Client: Which surface does this minibinder cover on molybdenum cofactor biosynthesis protein A from Blautia?

Target: MNVAIITWGDESRILYDLLHRNGYNIVCIIEDNNCKWDLRYKEAPIVSSGKGAVMFEAGSIEKFIVPSLDEQLNYRAEKMISAYGIDLDNLLYAPIETLKGELSDDEKIAKICLYTERTELETMEIHAAEHCNLNCKNCSMFCGLVETCDFPCYQEFEEGIKQLKNFFPHIKKFRIIGGEPLLNPELDKYIRLIRNVYPYTDIRLISNGILVTKMSDQLIQTIIDNDVTFIVTQYISLKHSIDEINRFLSKTGIRYIVTEAVLEFQKIYNALGDSDIDENFYRCHWKGSCATMYGTKIATCYVPFVIHYLSDKFNLAIEETGKIDLMEEGLTAQEIIKRMHTPFDMCRYCAPKGNWTEWERLPDKNNTTIQDWSI

Starting binder: SDRERFMKLSNKLIDLYFEMKKSGNYDEEVIEEQRELIEELEKIPGQPQEYMEAVDVIDKKLNQ

This is the structural model for those sequences.
């Protein structure tokens, strides 16, 4: 089989060697960094995506293969070939973590699949609360605009996660976030449900740390028993409490990480809604890595689930798009993957290029302007 | 250098080719611009065969 590898790197060398010793012809390695175009890996030249597309059109390349390290690399490969009108049925995914293991060559090659054959999600996250006990300026989830306690419905989540399992038997990482998840009195039920539905998923609980020392013994034991990793985001507001938080957590037996200090927030929204959808979608480092579930619905990022807080506060006419209803009649895992990999209208309201500001508290929750949330 | 000029012109050719296909605009002026680039590219000496392959494919497609 005549193939091209997307992109250049250490994983591409592993994939090349596997394919080459198993009778594949690696026509080229595709990389758009022009500083690499003078290089070769063994018999394969490193070429632009445009040259790869011409070779595909000529029949010299039958399939493209991406060493599937993460979803951002997958999205880049998909963008590269789609820009030339090449159908994604011509892109194969080599799960690179499996390729590094002790499998036989035949087993490794059998793991290379079409995107429509994928049955695993890299990540999924849920909001255990939309409100927060920290009033951050430029919060990307608009927590300072949530005027009431706002908890998800456990029953809807239970229905949603069971249906999600039917589509995707495996999820590598399941994150519990929100505004502040420790505000949810039912958090232990959510943890147990996730572990029951996904016995092997990496469960991450992410908190601003303010309520860590007030966690109940029952919640602490639930975190331990369900093999949850507790992550404390070190906002500046924790500066005077971080030693106490470390002492408390170290005594509990919880596996935990305290992040490096968060000194800046990025303004990621464009409330004018005049951004280029395709450019934003394919440049966005949050899509796929922040895939979000709320109730019985999912999206490739959290924005569809939170944008209404902004639009309601400032009377903006924003039609919410990008949600996939898991209960939709006739829905397949393949259709879900397709929609999650497709640019959607909400991307017009994002500005993913750097607009960093120092972390601040919102000075007056009741007298905020659109510029506190948008570029 | 001959190499830098080749890469610049060949990328321009490839971009024009796929823009033509995407738009469906096969006007003689668009095709002639590509043919002029191909003639220029063929005059640049010493380029590796893999870099010439894409130019040759486009040349054949334009003559169909």
């Amino acid at each position: 089989m005549n193939v091209a590898i997307i992109t250049w790197g250490d994983e591409s060398r592993i994939l090349y060697d596997l394919l080459h010793r198993n009778g594949y012809n690696i026509v080229c390695i595709i990389e758009d960094n022009n500083c690499k175009w003078d290089l070769r890996y063994k018999e394969a030249p490193i070429v632009s995506s445009g040259k790869g597309a011409v070779m595909f059109e000529a029949g010299s390349i039958e399939k493209f293969i991406v060493p599937s390290l993460d979803e951002q690399l997958n999205y880049r490969a998909e963008k590269m070939i789609s820009a030339y009108g090449i159908d994604l049925d011509n892109l194969l995914y080599a799960p690179i973590e499996t390729l590094k293991g002790e499998l036989s060559d035949d087993e490794k090659i059998a793991k290379i699949c079409l995107y429509t054959e994928r049955t695993e999600l890299e990540t999924m996250e849920i909001h255990a609360a939309e409100h927060c006990n920290l009033n951050c300026k430029n919060c990307s989830m608009f927590c300072g605009l949530v005027e009431t306690c706002d908890f998800p419905c456990y029953q809807e989540f239970e229905e949603g996660i069971k249906q999600l399992k039917n589509f995707f038997p495996h999820i590598k990482k399941f994150r519990i976030i929100g505004g502040e998840p420790l505000l949810n009195p039912e958090l232990d039920k959510y943890i147990r449900l996730i572990r029951n539905v996904y016995p092997y998923t990496d469960i991450r609980l992410i908190s601003n740390g303010i309520l860590v020392t007030k966690m109940s013994d029952q919640l602490i034991q639930t975190i331990i028993d369900n093999d949850v990793t507790f992550i404390v985001t070190q906002y500046i507001s924790l500066k005077h409490s971080i030693d106490e938080i470390n002492r408390f957590l170290s005594k509990t037996g919880i596996r935990y990480i305290v992040t490096e200090a968060v000194l800046e927030f990025q303004k990621i929204y464009n409330a004018l809604g005049d951004s280029d959808i395709d450019e934003n979608f394919y440049r966005c480092h949050w899509k796929g890595s922040c895939a979000t579930m709320y109730g019985t619905k999912i999206a490739t990022c959290y924005v569809p689930f939170v944008i209404h807080y902004l639009s309601d506060k400032f009377n903006l006419a924003i039609e919410e798009t990008g949600k996939i209803d898991l209960m939709e009649e006739g829905l397949t895992a393949q259709e879900i993957i397709k929609r999650m990999h497709t640019p959607f209208d909400m991307c017009r309201y994002c500005a993913p290029k750097g607009n960093w500001t120092e972390w601040e508290r919102l000075p007056d929750k009741n007298n905020t302007t659109i510029q506190d949330w948008s570029i | 250098s001959d190499r830098e000029r080749f890469m610049k012109l060949s990328n321009k050719l490839i971009d024009l080719y796929f823009e033509m296909k995407k738009s469906g605009n096969y006007d003689e002026e668009v095709i002639e611009e590509q043919r002029e680039l191909i003639e220029e590219l063929e005059k640049i000496p010493g380029q590796p065969q893999e870099y010439m392959e894409a130019v040759d494919v486009i040349d054949k497609k334009l003559n169909q």

Consultant: Its first and third helices cover a largely nonpolar patch around the target's Trp37, Val54 and Tyr84, with charged Asp38, Arg40, Lys51 and Glu57 alongside. All structures and binding effects here are computed, not measured.

Client: What does N11E+F18E+K21V do to the binder?

Consultant: Predicted affinity is far lower, with no reliable pose. Originally, Asn11 rests on the target's Trp37, Phe18 on its Ala53, Val54 and Tyr84, and Lys21 pairs with its Glu57. Putting charge on a nonpolar patch while removing a salt bridge probably costs twice.

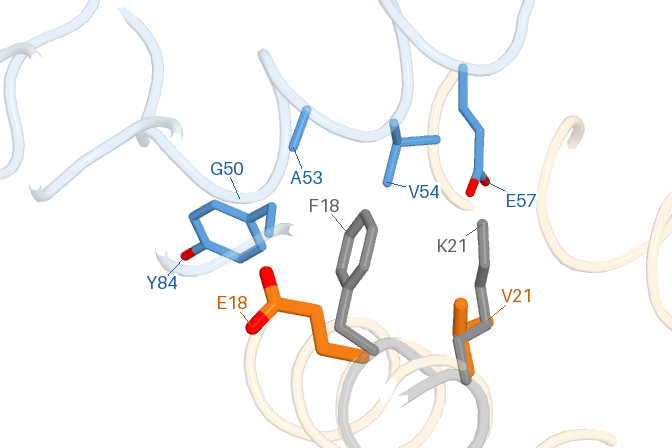
F18E+K21V overlaid on the earlier pose near Val54, Glu57 and Tyr84, with old side chains gray, new ones orange and target residues blue. Only one of the repeated predictions is pictured each time, with dashes for its possible hydrogen bonds; a bond that most other predictions lack is treated as absent in the text.

Client: And R3E+I14V+K21H?

Consultant: This variant comes out far behind in the prediction, and its placement is uncertain. Arg3 and Lys21 normally pair with the target's Asp38 and Glu57, so losing both positive charges is a plausible cause. Trimming Ile14, which lies on target Gly50, Lys51 and Val54, cannot be judged separately.

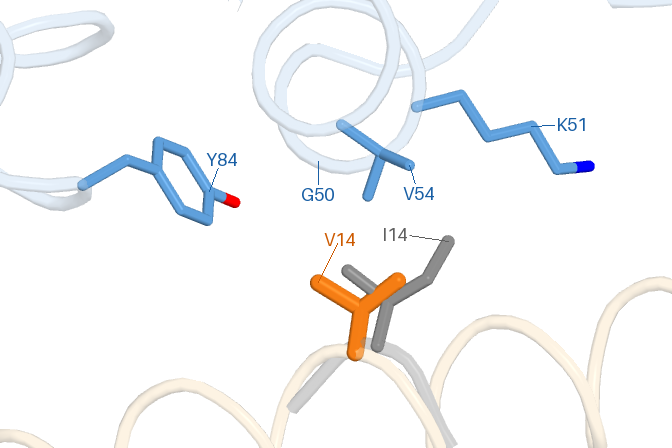
I14V overlaid on the earlier pose, beside target Gly50, Lys51 and Val54.

Client: How about I14R+F18S+Y51R?

Consultant: It is computed to be strongly unfavorable, and no dependable complex emerges. Two hydrophobic side chains beside the target's Val54 turn polar, likely a poor match. The binder also gives up Tyr51, which hydrogen-bonds to the backbone of target Trp37.

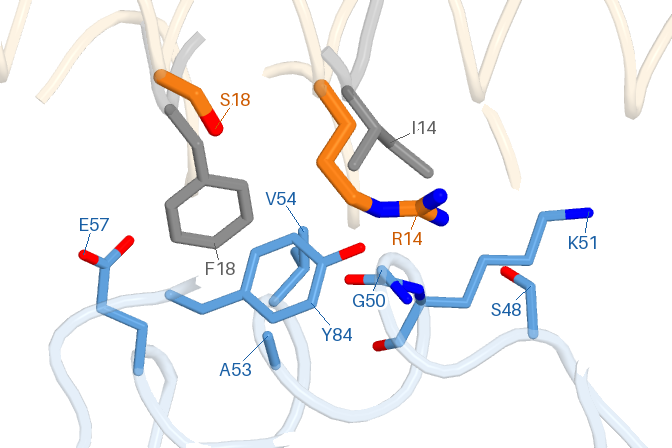
I14R+F18S overlaid on the earlier pose, near target Lys51, Val54 and Tyr84.

Client: Does F18V+K21R+V57F fare differently?

Consultant: Predicted affinity is again much lower, without a trustworthy pose. Arginine keeps the charge, but valine has less reach than Phe18, and phenylalanine may crowd the spot where binder Val57 meets target Val54 and Ala58.

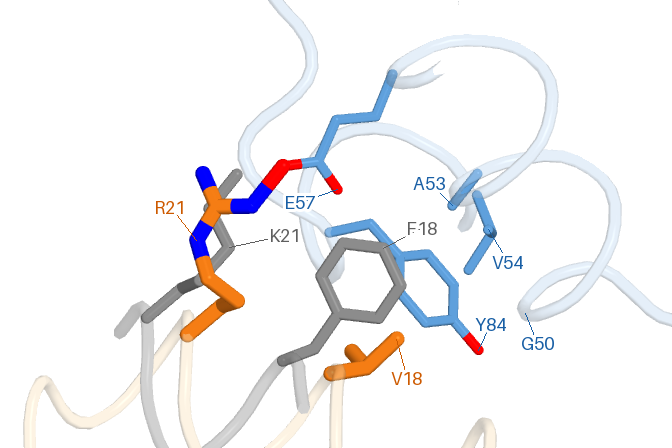
F18V+K21R with target Ala53, Val54, Glu57 and Tyr84.

Client: What about R3P+Y17Q+E50N?

Consultant: It falls far behind in the prediction, with docking unresolved. The mutations remove the charges that pair with target Asp38 and Arg40, plus the ring that lies against and hydrogen-bonds to target Glu57. Proline may also disturb the first helix.

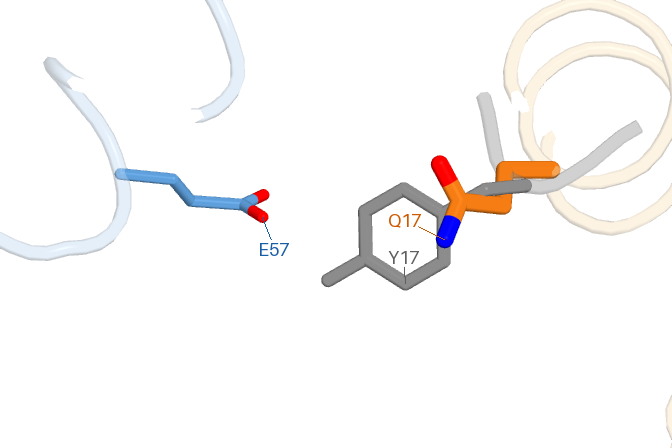
Y17Q overlaid on the earlier pose, next to target Glu57.

Client: And S10D+E42R+A54G?

Consultant: Predicted affinity is higher, making this the best design so far. Ser10 only grazes the target's Lys51, whereas Asp10 forms a salt bridge with it, and binder Tyr51 gains a backbone hydrogen bond to that lysine. Gly54 gives up most of alanine's contact with target Val54, and position 42 has no lasting contact either way. The new charge pair may explain the gain, though it is not isolated.

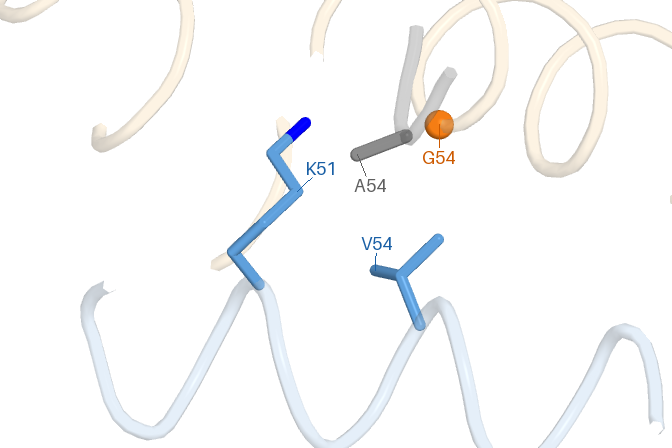
A54G beside target Lys51 and Val54.

Client: Building on that, what does R3H+I14A+F18M do?

Consultant: The combination is computed to be very unfavorable and yields no credible pose. Histidine is a weak stand-in for arginine opposite target Asp38, while alanine and flexible methionine probably cover the patch around target Val54 less well.

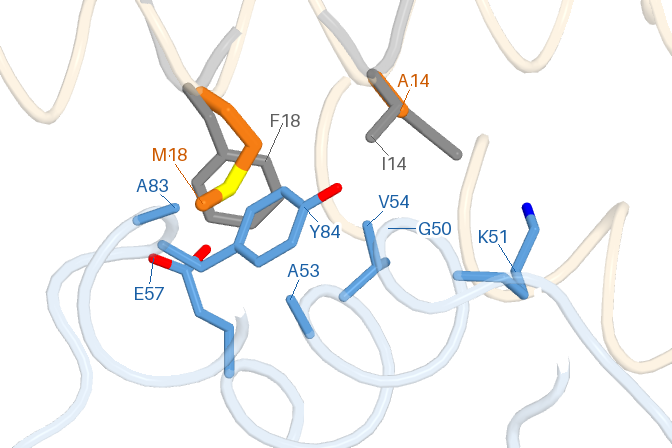
F18M+I14A overlaid on the earlier pose, near target Gly50, Val54 and Tyr84.

Client: How does D10E+V55T+I58Y compare?

Consultant: Its predicted affinity is far lower, and the binder has no settled position. Glutamate lengthens the partner of target Lys51, threonine adds polarity near that lysine, and tyrosine adds bulk where Ile58 meets target Val54. Crowding is one possible cause.

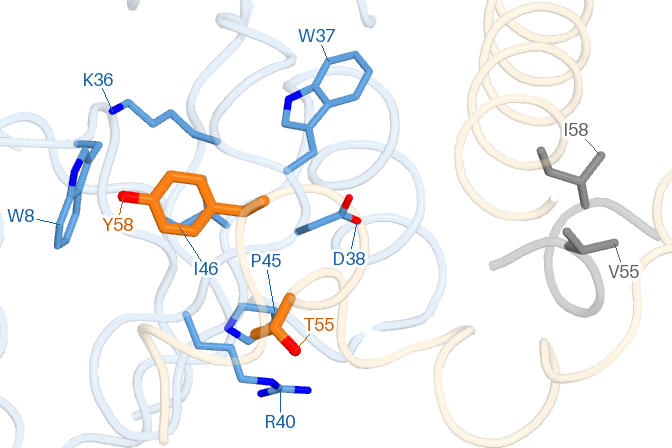
I58Y+V55T overlaid on the earlier pose, with target Trp37, Asp38, Arg40 and Pro45.

Client: And K21R+Y51F+V55T?

Consultant: This comes out well behind in the prediction, a large loss with no reliable pose. Lys21 pairs with target Glu57, Tyr51 lies on target Val47 and Lys51, and Val55 skims that lysine. These contacts don't explain why such mild swaps cost so much.

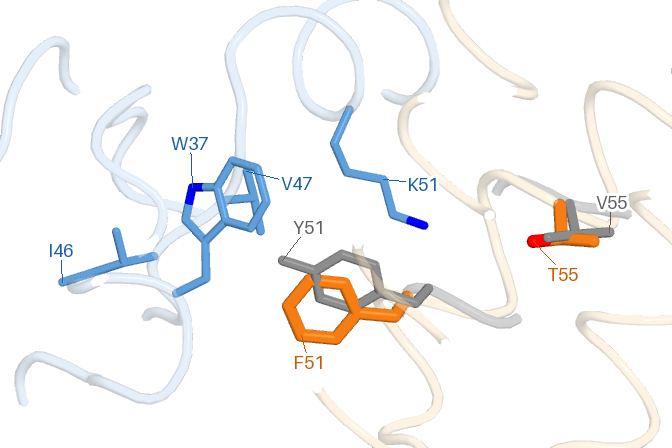
Y51F+V55T with target Trp37, Val47 and Lys51.

Client: What happens with D10H+I14H+G54A?

Consultant: Predicted affinity is much lower, and the arrangement is uncertain. Asp10's salt bridge to target Lys51 is no longer available, and a polar ring replaces Ile14 against target Gly50 and Val54. Alanine merely restores the starting residue.

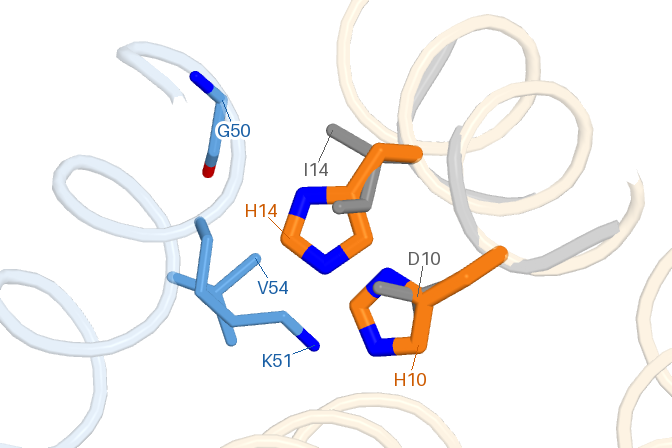
I14H+D10H overlaid on the earlier pose, facing target Gly50, Lys51 and Val54.

Client: And I14V+G54A+K60E?

Consultant: It comes out far ahead in the prediction and becomes the best design so far. The binder shifts, with Val14 keeping only target Gly50 of isoleucine's partners, and Ala54 settling on target Val54 and Met55. Position 60 has no stable contact before or after.

Binder Arg3 gains a hydrogen bond to the backbone of target Asn34, Pro48 meets target Pro45, and Tyr51 reaches target Val54. In exchange, binder Val57 and Ile58 leave that valine, Tyr51 loses its backbone hydrogen bond, and Asp10 only brushes target Lys51. The new seating may fit better overall. I14V and G54A each appear in losing variants too, so context seems to matter.

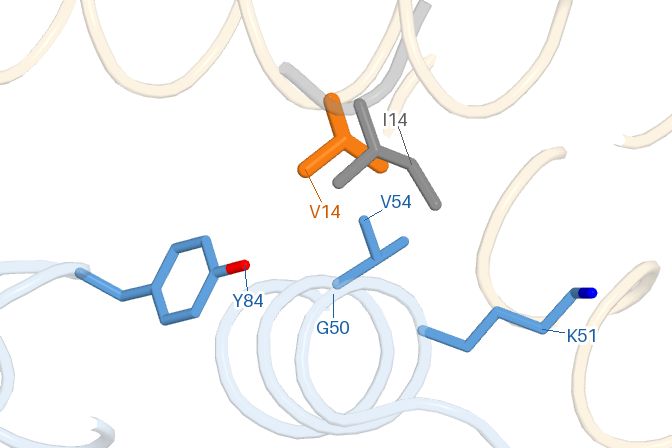
I14V with target Gly50, Lys51, Val54 and Tyr84.

Client: From there, what about D10S+Y51T+A54S?

Consultant: It is computed to be markedly unfavorable. Thr51 has no lasting contact, whereas tyrosine covers target Lys51, Val54 and Met55, and Ser54 keeps Val54 but loses Met55. The pose moves, separating binder Pro48 from target Pro45. New hydrogen bonds, from Ser10 to target Lys51 and Asn11 to target Ser48, apparently cannot replace the lost packing.

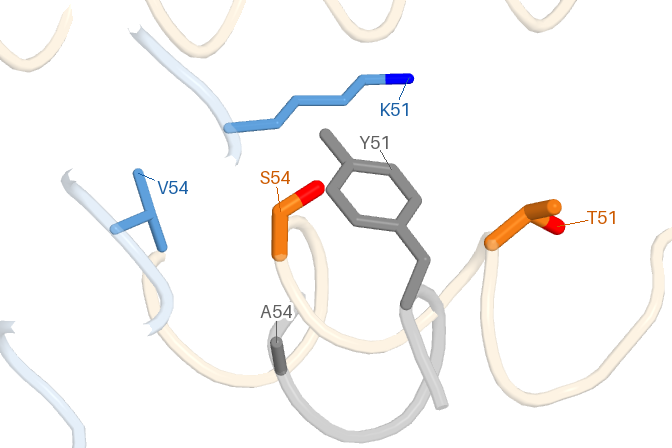
A54S+Y51T near target Lys51 and Val54, with the old binder overlaid on the new pose.

Client: And F18V+Y51L+K61E?

Consultant: Predicted affinity is far lower. Val18 retains only target Tyr84, and Leu51 leaves target Val54 while reaching Pro45. Lys61's salt bridge with target Glu57 gives way to two nearby negative charges. As the binder moves, Met7 loses target Trp37, and Arg3 trades target Asp38 for a like-charged neighbor, Arg40. Thinner packing and repulsion probably both contribute.

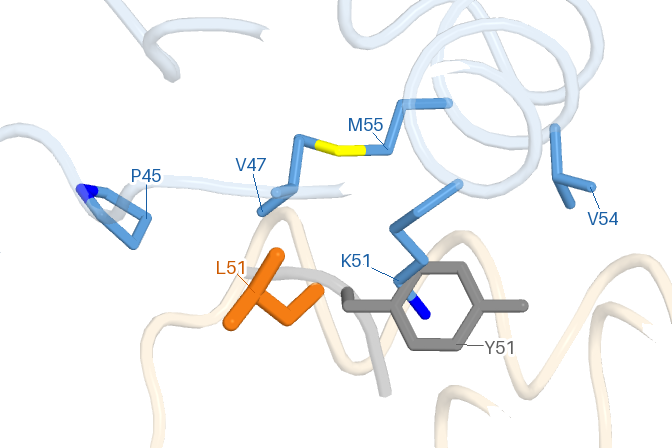
Y51L among target Pro45, Lys51, Val54 and Met55.

Client: What does F6P+Q47E+E50D give?

Consultant: It lands far behind in the prediction, with no convincing pose. Phe6 hardly contacts the target, but proline could break its helix. Gln47 hydrogen-bonds to target Lys51, and Glu50 pairs with target Arg40, which the shorter aspartate may struggle to reach.

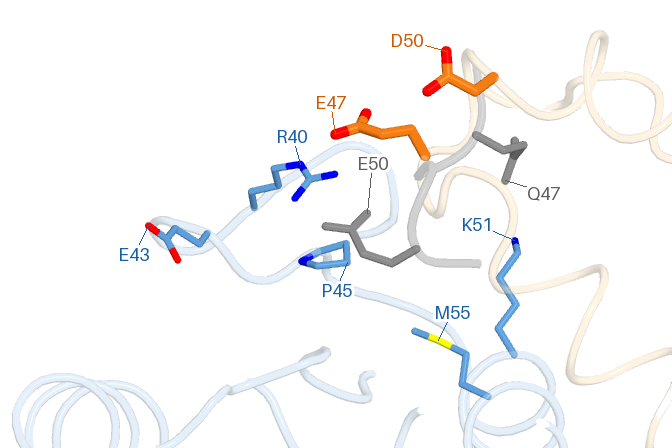
E50D+Q47E overlaid on the earlier pose, near target Arg40, Pro45 and Lys51.

Client: How about Q47D+Y51T+V57T?

Consultant: This is computed to be heavily unfavorable, and its placement is unresolved. It again replaces the partner of target Lys51 with an acid, removes Tyr51's broad ring and puts a hydroxyl by target Ala58. Lost nonpolar coverage is a likely contributor.

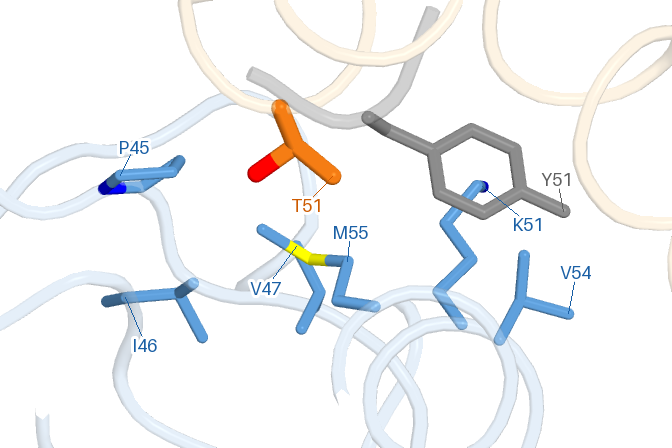
Y51T overlaid on the earlier pose, beside target Lys51, Val54 and Met55.

Client: And F6M+D10G+F18Y?

Consultant: Predicted affinity is much lower. Met6 gains packing against target Lys51, and Gly10 only skims target Val54. Tyr18 leaves phenylalanine's patch to hydrogen-bond with the backbone of target Gly85, while binder Tyr17 loses its hydrogen bond to target Glu57. The added hydroxyl may draw the ring away, though glycine could also loosen the helix.

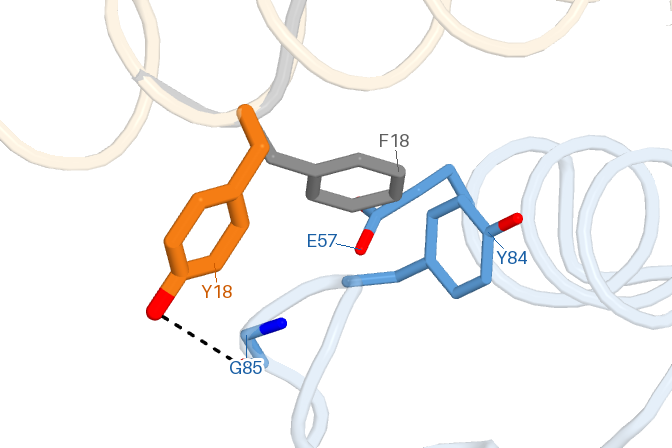
F18Y near target Glu57, Tyr84 and Gly85, with the old binder overlaid on the new pose.

Client: Which design is best overall, and what does this target want?

Consultant: The best carries S10D+I14V+E42R+K60E, with Ala54 restored, and its predicted affinity is far higher than the starting binder's.

Final binder: SDRERFMKLDNKLVDLYFEMKKSGNYDEEVIEEQRELIEELRKIPGQPQEYMEAVDVIDEKLNQ

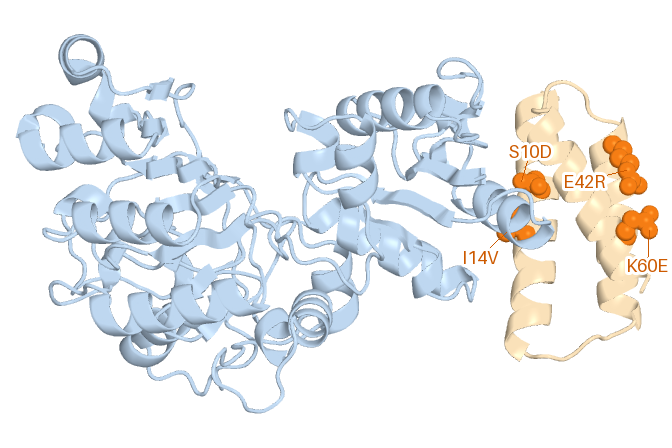
The final complex, with the target pale blue, the binder pale orange and side chains that differ from the start as orange spheres.

Consultant: The predictions favor a nonpolar center, with binder Phe18 and Tyr51 against target Val54, compact Val14 over target Gly50 and small Ala54 against target Val54 and Met55. Binder Met7 covers target Trp37, while Val57 and Ile58 cover target Ala58.

Around that center they favor complementary polar groups: binder Arg3 for target Asp38, Glu50 for Arg40, Gln47 for Lys51, and Tyr17, Lys21 and Lys61 for Glu57. They disfavor replacing either central ring, adding polarity to the center, placing acids opposite target acids and putting proline in the first helix. Because every variant combines mutations, each single-position preference remains an inference.